Side-chain replacements in a nanobody modelled against a plant glutaredoxin domain

The target was a glutaredoxin domain-containing protein from Mesangiospermae.

Target sequence: MDKVTRLASEKGVVIFSKSSCCLCYAVNILFQELGVTPTVHEIDQDPDGREMEKALLRLGCNAPVPAVFIGGKLVGSTNEVMSRHLSGSLIPLLKPYQQTLS

Starting nanobody, numbered sequentially along the chain: EVQLLESGGGLVQPGGSLRLSCAASGFTGIFYFDSWVRQAPGKGPEWVSGISDGGGSTYYADSVKGRFTISRDNSKNTLYLQMNSLRAEDTAVYYCARAAFSYGRPAKEYRGQGTLVTVSS

A model of the two together, with the target as the first chain:
């Protein structure tokens, strides 16, 4: 079973990350400022991290982190997330998962 | 040219305090996320703390919560890390890092050369 696919579908907004990745934390904090608290999986802390990294590469996330899933669907990495944010298309994707006063 | 220049490291006793600074220059991005990352001898790098553009949100690794405070002075383009209640395991080279976001360009992470913090009796 693909652990990445399972974890990505268990929560509304999921970020696969590494513990030293500053871009990963930047994306997480951007989401928090937009009223969403993502679920973060640090693959370098997971015993299956090597297989998870391979799975992300197979899904087309070549960074491979951050790998951002919204509603179980891969949005992409930093560039794809920031492009949506700057164009105003990120917030509509996040809206079902925002906290009440966002 | 862009630069990140860390300062403020040194030798300190357990329980002591240090304040690190990181001067940023030459950046032309529209949004920044600034972080401190540390690397202890013989270990992989560890993200310590981050602060959003404008300073609205701060974030900390569990290992430093309650002891470290990140801040930024945008008028001086300078990032700070106040480190209190230092422990031997905080010994590391501390790097300032900046994720820079611009129009139509890939996001880039920049990292300075580091400043050494040694916590020892």
């Amino acid at each position: 079973m693909d652990k990445v696919t399972r974890l990505a579908s268990e929560k509304g907004v999921v970020i696969f990350s590494k513990s030293s990745c500053c871009l990963c934390y930047a994306v997480n904090i951007l989401f928090q400022e937009l009223g969403v608290t993502p679920t973060v999986h640090e693959i370098d802390q997971d015993p299956d991290g090597r297989e998870m990294e391979k799975a992300l590469l197979r899904l087309g996330c070549n960074a491979p982190v951050p790998a951002v899933f919204i509603g179980g669907k891969l949005v992409g990495s930093t560039n794809e997330v920031m492009s949506r944010h700057l164009s105003g298309s990120l917030i509509p994707l996040l809206k079902p998962y925002q906290q009440t006063l966002s | 040219e862009v630069q990140l220049l860390e300062s403020g490291g040194g030798l300190v006793q357990p329980g002591g305090s240090l304040r690190l600074s990181c001067a940023a220059s030459g950046f032309t991005g529209i949004f920044y996320f600034d972080s401190w990352v540390r690397q202890a001898p013989g270990k992989g790098p560890e993200w310590v703390s981050g602060i959003s553009d404008g300073g609205g949100s701060t974030y900390y690794a569990d290992s430093v919560k309650g002891r470290f405070t990140i801040s930024r002075d945008n008028s001086k383009n300078t990032l700070y890390l106040q480190m209190n209640s230092l422990r031997a395991e905080d010994t590391a080279v501390y790097y300032c890092a900046r994720a820079a976001f611009s129009y139509g360009r890939p996001a880039k992470e920049y990292r300075g050369q580091g400043t050494l913090v040694t916590v020892s009796s």

All structures and binding outcomes described here were computed predictions, not measurements.

The first round tested Tyr59→Val in the nanobody's CDR2, where tyrosine lay against the target's Tyr25 and Ile29. Predicted affinity rose, and the variant became the incumbent, the design on which further replacements were made. Val59 kept only the Ile29 contact, and binder Ser57 joined it there. A smaller side chain may have let CDR2 settle against this target helix.

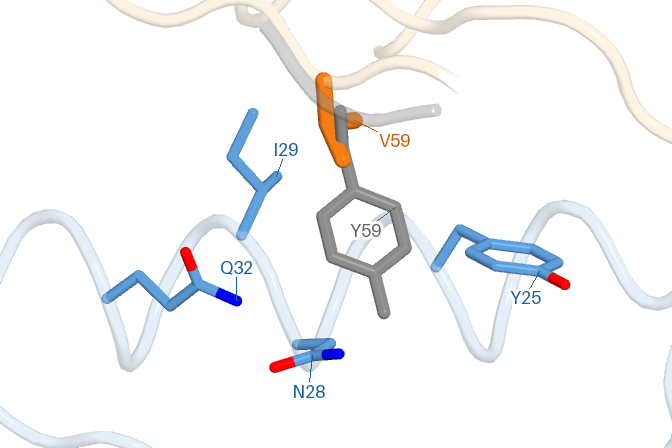
Tyr59→Val beside target Tyr25, Asn28, Ile29 and Gln32, with the old side chain gray, the new one orange and target residues blue. These views use one predicted model apiece and draw its polar contacts as dashes; the discussion ignores those that don't recur across predictions.

Ser57→Tyr replaced a CDR2 serine that touched target Ile29 and hydrogen-bonded to target Glu33. The ranking was about the same, so serine stayed. Tyr57 rested on the target's Gln32 and Glu33, while binder Phe33 shifted from target Tyr25 to Leu30 and binder Ala99 and Phe101 left target Leu23. The new packing perhaps only offset the losses.

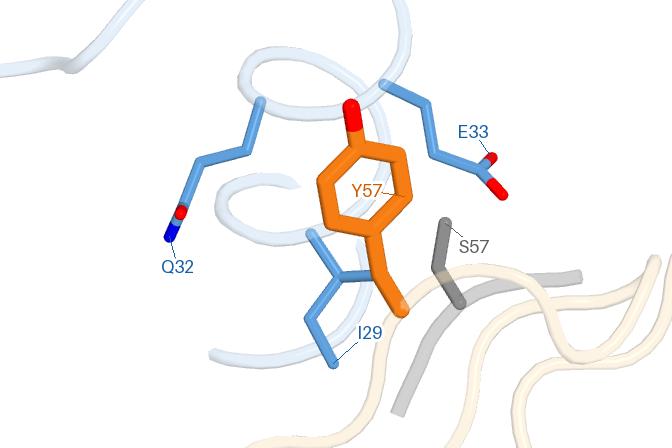
Ser57→Tyr with target Ile29, Gln32 and Glu33.

In CDR3, Glu109→Tyr changed a residue that sat against target Cys22. The variant was predicted to bind worse and was dropped. It could not be placed reliably on the target, so no contacts were available to explain the loss.

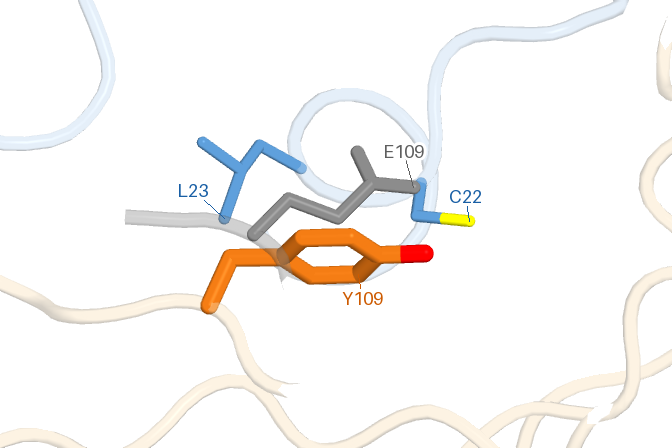
Glu109→Tyr with target Cys22 and Leu23.

Pro106→Ala removed a CDR3 proline that only grazed target Asn79. Predicted affinity held steady, and the incumbent stood. Alanine was equally peripheral, suggesting that the proline ring mattered little to the interface.

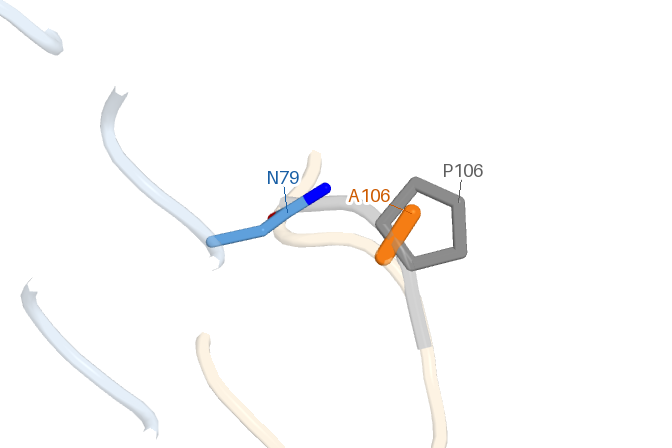
Pro106→Ala beside target Asn79.

Val59→Leu lengthened the CDR2 side chain resting on target Ile29. The two designs ranked about level, and valine was retained. Leu59 merely brushed the target's Tyr25, Ile29 and Gln32, and some packing on target Met82 and Leu23 disappeared elsewhere. Either aliphatic residue seemed acceptable here, with no benefit from extra length.

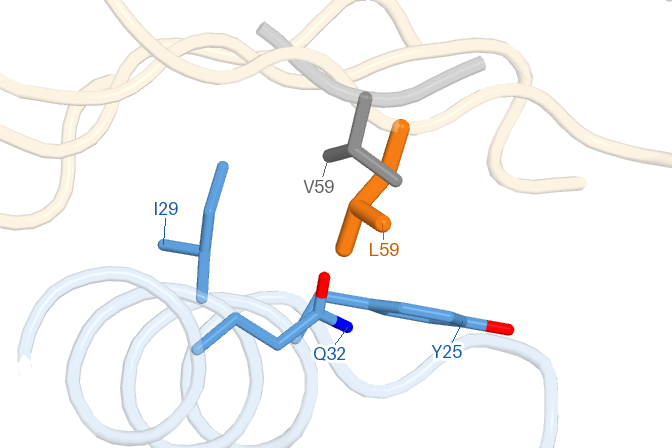
Val59→Leu with target Tyr25, Ile29 and Gln32.

Phe101→Glu replaced a CDR3 ring that contacted the target's Leu23, Ala26, Thr78 and Met82. Predicted affinity fell, and phenylalanine stayed. The model gave no dependable arrangement of the complex, but a carboxylate would plausibly be costly to bury in this largely nonpolar patch.

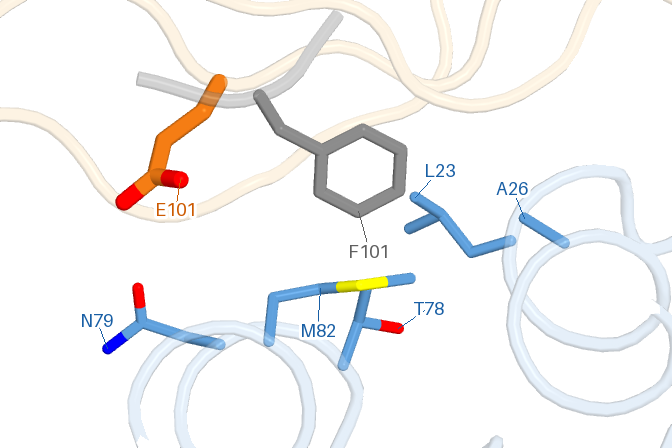
Phe101→Glu with target Leu23, Ala26, Thr78, Asn79 and Met82.

Glu109→Val returned to the CDR3 glutamate beside target Cys22. Predicted binding was essentially unchanged, and the replacement was not kept. Val109 met target Leu23 instead, while binder Ala99 lost that residue and binder Val59 lost target Ile29. The charge at position 109 appeared dispensable, although tyrosine had not been tolerated.

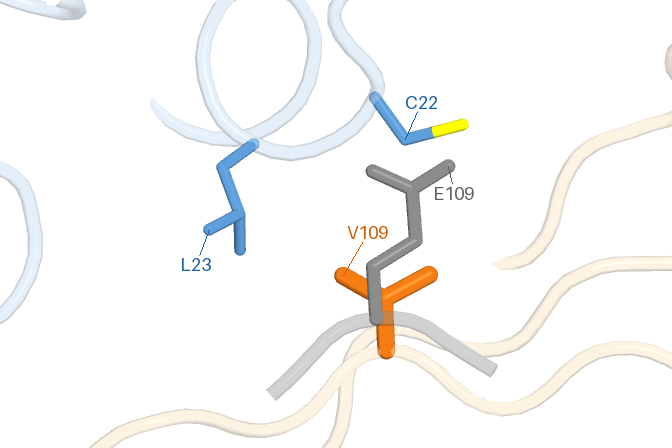
Glu109→Val with target Cys22 and Leu23.

Ala107→Val enlarged a CDR3 residue that touched target Thr78 and hydrogen-bonded through its backbone to target Asn79. The variant ranked higher and became the incumbent. Val107 preserved both interactions and reached target Leu23. Binder Trp47 gained the target's Ser20 and Cys22, and binder Glu109 gained Leu23, whereas binder Ala99 and Phe101 left Leu23 and Phe101 also left target Ala26. The branched nonpolar side chain probably covered Leu23 well, though the wider rearrangement may have contributed.

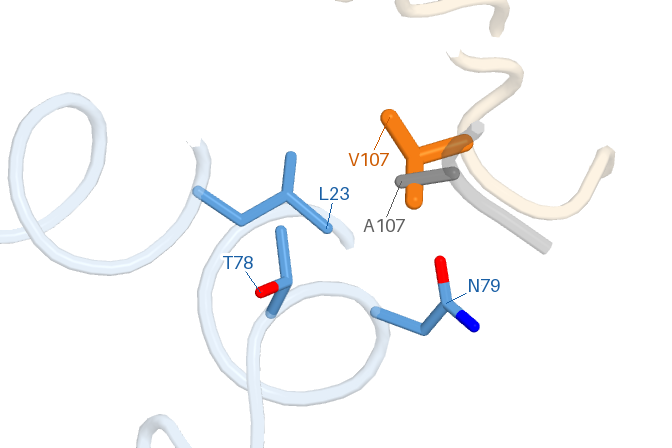
Ala107→Val with target Leu23, Thr78 and Asn79.

The next round made Ser52→Tyr in CDR2, where serine hydrogen-bonded to target Glu33. The result was a predicted gain, and it was carried forward. Tyr52 lay across the target's Ala26, Ile29 and Leu30 and hydrogen-bonded to the Ala26 backbone. Binder Ser57 left Ile29 and formed a backbone hydrogen bond to Glu33, binder Phe31 reached target Leu86, and binder Trp47 left target Ser20. Tyrosine likely suited this helix because it could cover a nonpolar surface while still making a polar contact.

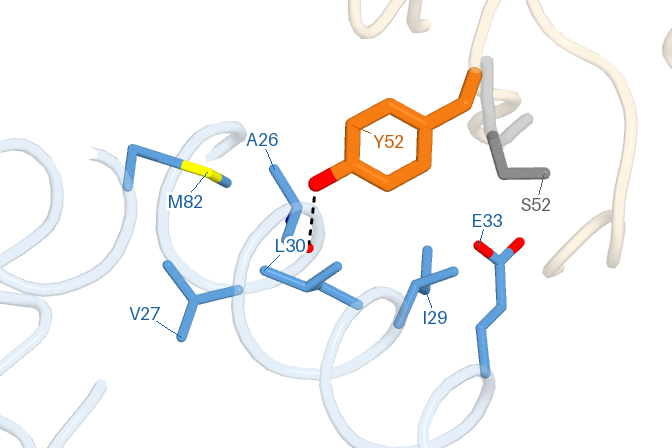
Ser52→Tyr with target Ala26, Val27, Ile29, Leu30, Glu33 and Met82.

Val107→Gln exchanged the CDR3 valine that touched target Leu23 and bonded through its backbone to target Asn79. Predicted affinity fell sharply, leaving the incumbent in place. No trustworthy binding geometry emerged, so a mismatch between the long polar side chain and Leu23 remained a conjecture.

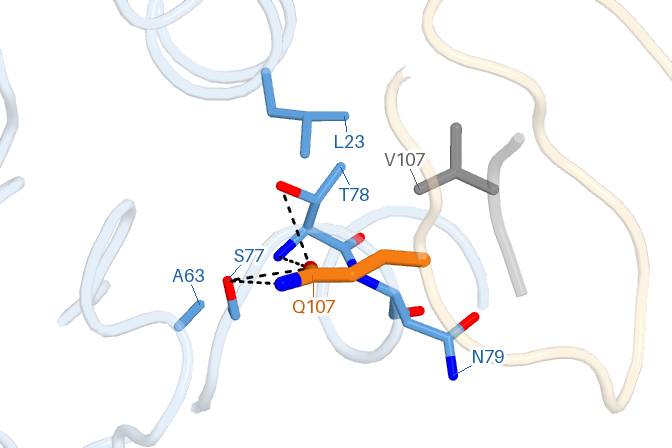
Val107→Gln with target Leu23, Ala63, Ser77, Thr78 and Asn79.

Phe101→Leu altered the CDR3 ring, which by now rested on the target's Thr78 and Met82. The design ranked far lower and was discarded. Leu101 retained only Met82, and binder Ser57 lost its backbone bond to target Glu33, although binder Ala99 regained target Leu23. Taken with the glutamate result, this suggested that the site needed the size or shape of the ring as well as nonpolar character.

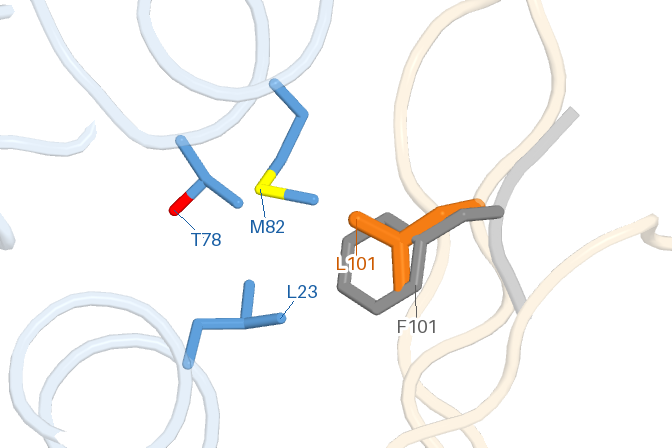
Phe101→Leu with target Leu23, Thr78 and Met82.

In CDR1, Ser35→Tyr replaced a serine in marginal contact with target Cys22. By the model, the variant was much less likely to bind, and it was set aside. Tyr35 pressed against Cys22, but binder Phe33 lost target Tyr25, and binder Ser57 traded its backbone bond to target Glu33 for contact with target Ile29. The added bulk may have displaced neighboring interactions.

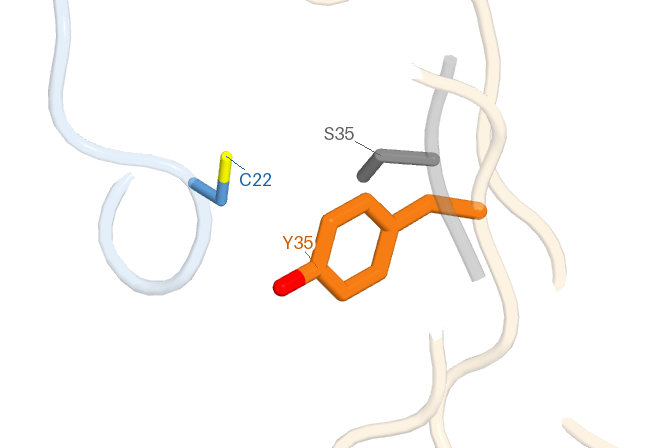
Ser35→Tyr beside target Cys22.

Val107→Ser put a small polar residue in place of the CDR3 valine lying against target Leu23. A large predicted loss followed, and valine stayed. Ser107 kept the backbone bond to target Asn79, added a side-chain bond to it and touched target Thr78, but gave up Leu23. Renewed packing by binder Phe101 and Glu109 did not compensate. Since valine had also outranked alanine and glutamine, nonpolar contact with Leu23 from this position seemed worth more than extra hydrogen bonding.

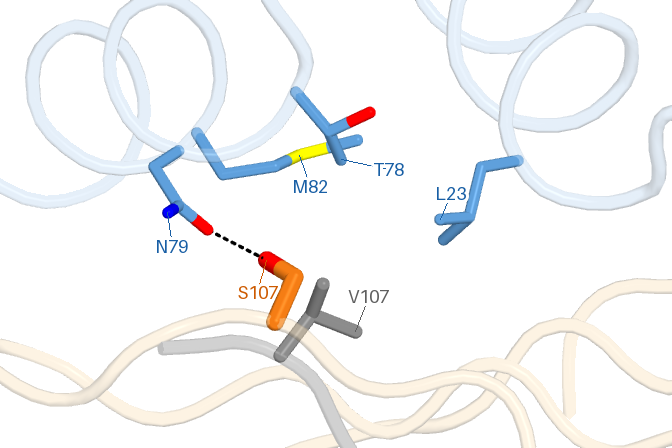
Val107→Ser with target Leu23, Thr78, Asn79 and Met82.

Ser35→Phe revisited the CDR1 serine that skimmed target Cys22. It was predicted to bind worse and was not adopted. Phe35 contacted the target's Cys22 and Ala26. Binder Tyr52, however, lost its packing and hydrogen bond at Ala26 and met target Glu33, while binder Phe33 moved from target Tyr25 to Leu30 and Met82. The new ring apparently crowded the existing aromatic residues.

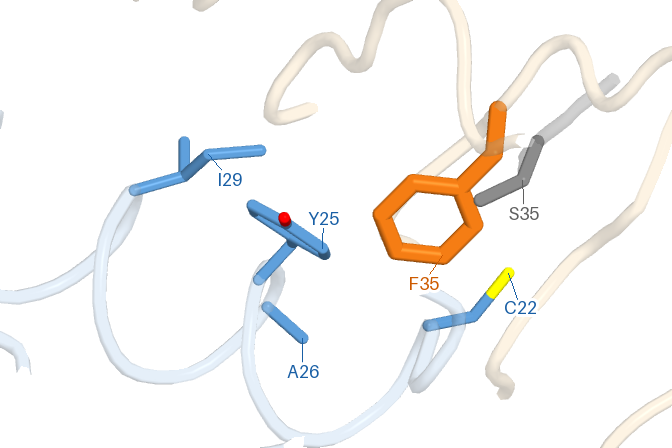
Ser35→Phe with target Cys22, Tyr25, Ala26 and Ile29.

Ser35→Met placed a flexible chain at the same position, where serine scarcely reached target Cys22. The variant ranked lower, and serine remained. Met35 touched Cys22, and binder Phe33 and Tyr52 shifted just as they had with phenylalanine. Size, more than aromaticity, was therefore the likely problem.

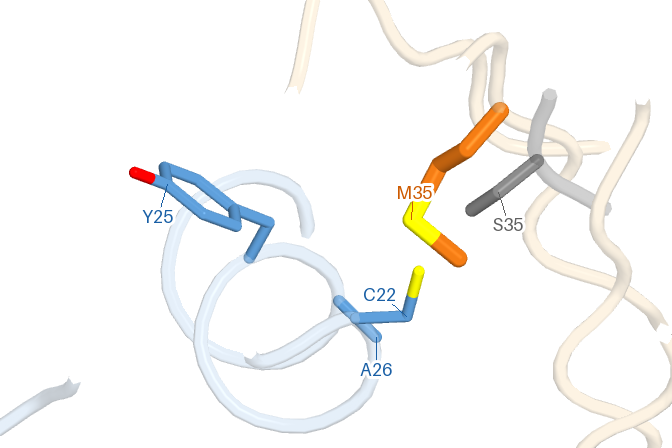
Ser35→Met with target Cys22, Tyr25 and Ala26.

Ala99→Gly removed a CDR3 methyl group from a residue that only lightly touched target Leu23. Predicted affinity fell steeply, and alanine was kept. Gly99 made similarly faint contact, binder Ser35 and Glu109 gained target Cys22, and binder Ser57 lost its backbone bond to target Glu33. The local contacts did not explain so large a loss, though glycine may have loosened the loop.

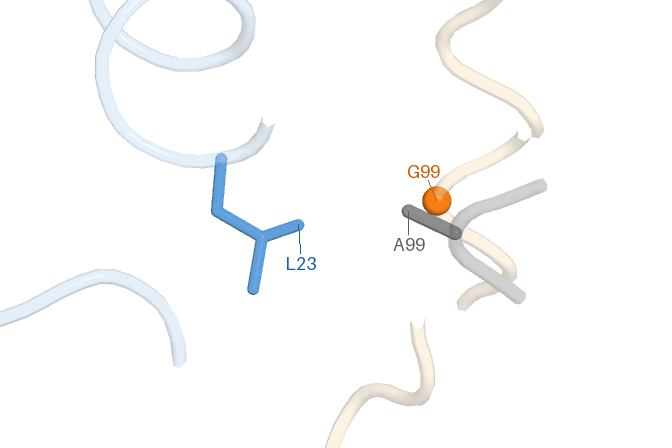
Ala99→Gly beside target Leu23.

The best design overall carried Tyr59→Val + Ala107→Val + Ser52→Tyr. It ranked far higher than the starting nanobody, and its interface was predicted with moderate confidence.

Final sequence: EVQLLESGGGLVQPGGSLRLSCAASGFTGIFYFDSWVRQAPGKGPEWVSGIYDGGGSTVYADSVKGRFTISRDNSKNTLYLQMNSLRAEDTAVYYCARAAFSYGRPVKEYRGQGTLVTVSS

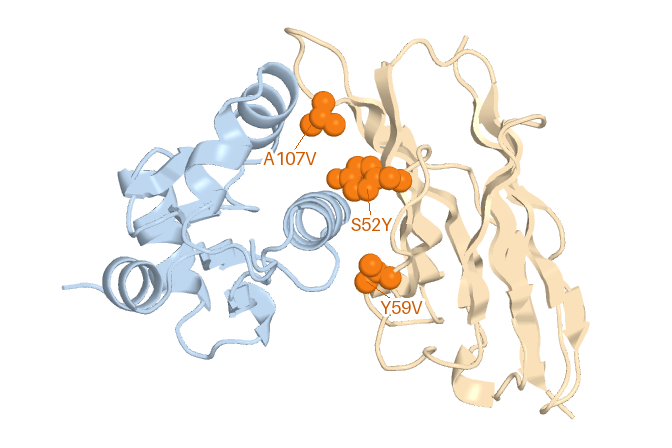
The final complex, with the target pale blue, the binder pale orange and the side chains that differ from the start as orange spheres.

The predictions favored a binder that covered the target's nonpolar helical surfaces with side chains of well-matched size. In CDR2, that meant tyrosine at position 52, spanning target Ala26, Ile29 and Leu30 with a hydrogen bond to the backbone, and a modest aliphatic residue at 59. In CDR3, it meant phenylalanine at 101 against target Thr78 and Met82, and valine at 107 against target Leu23, with its backbone bonded to target Asn79. Binder Phe33 and Trp47 around target Tyr25, and binder Phe31 and Tyr103 on target Leu86, added aromatic packing but were never varied.

The predictions disfavored bulky residues at binder position 35, glycine at 99, leucine or glutamate at 101, polar side chains at 107 and tyrosine at 109. They also favored leaving the small Ser35 and Ala99 in place, even though neither made much direct contact with the target.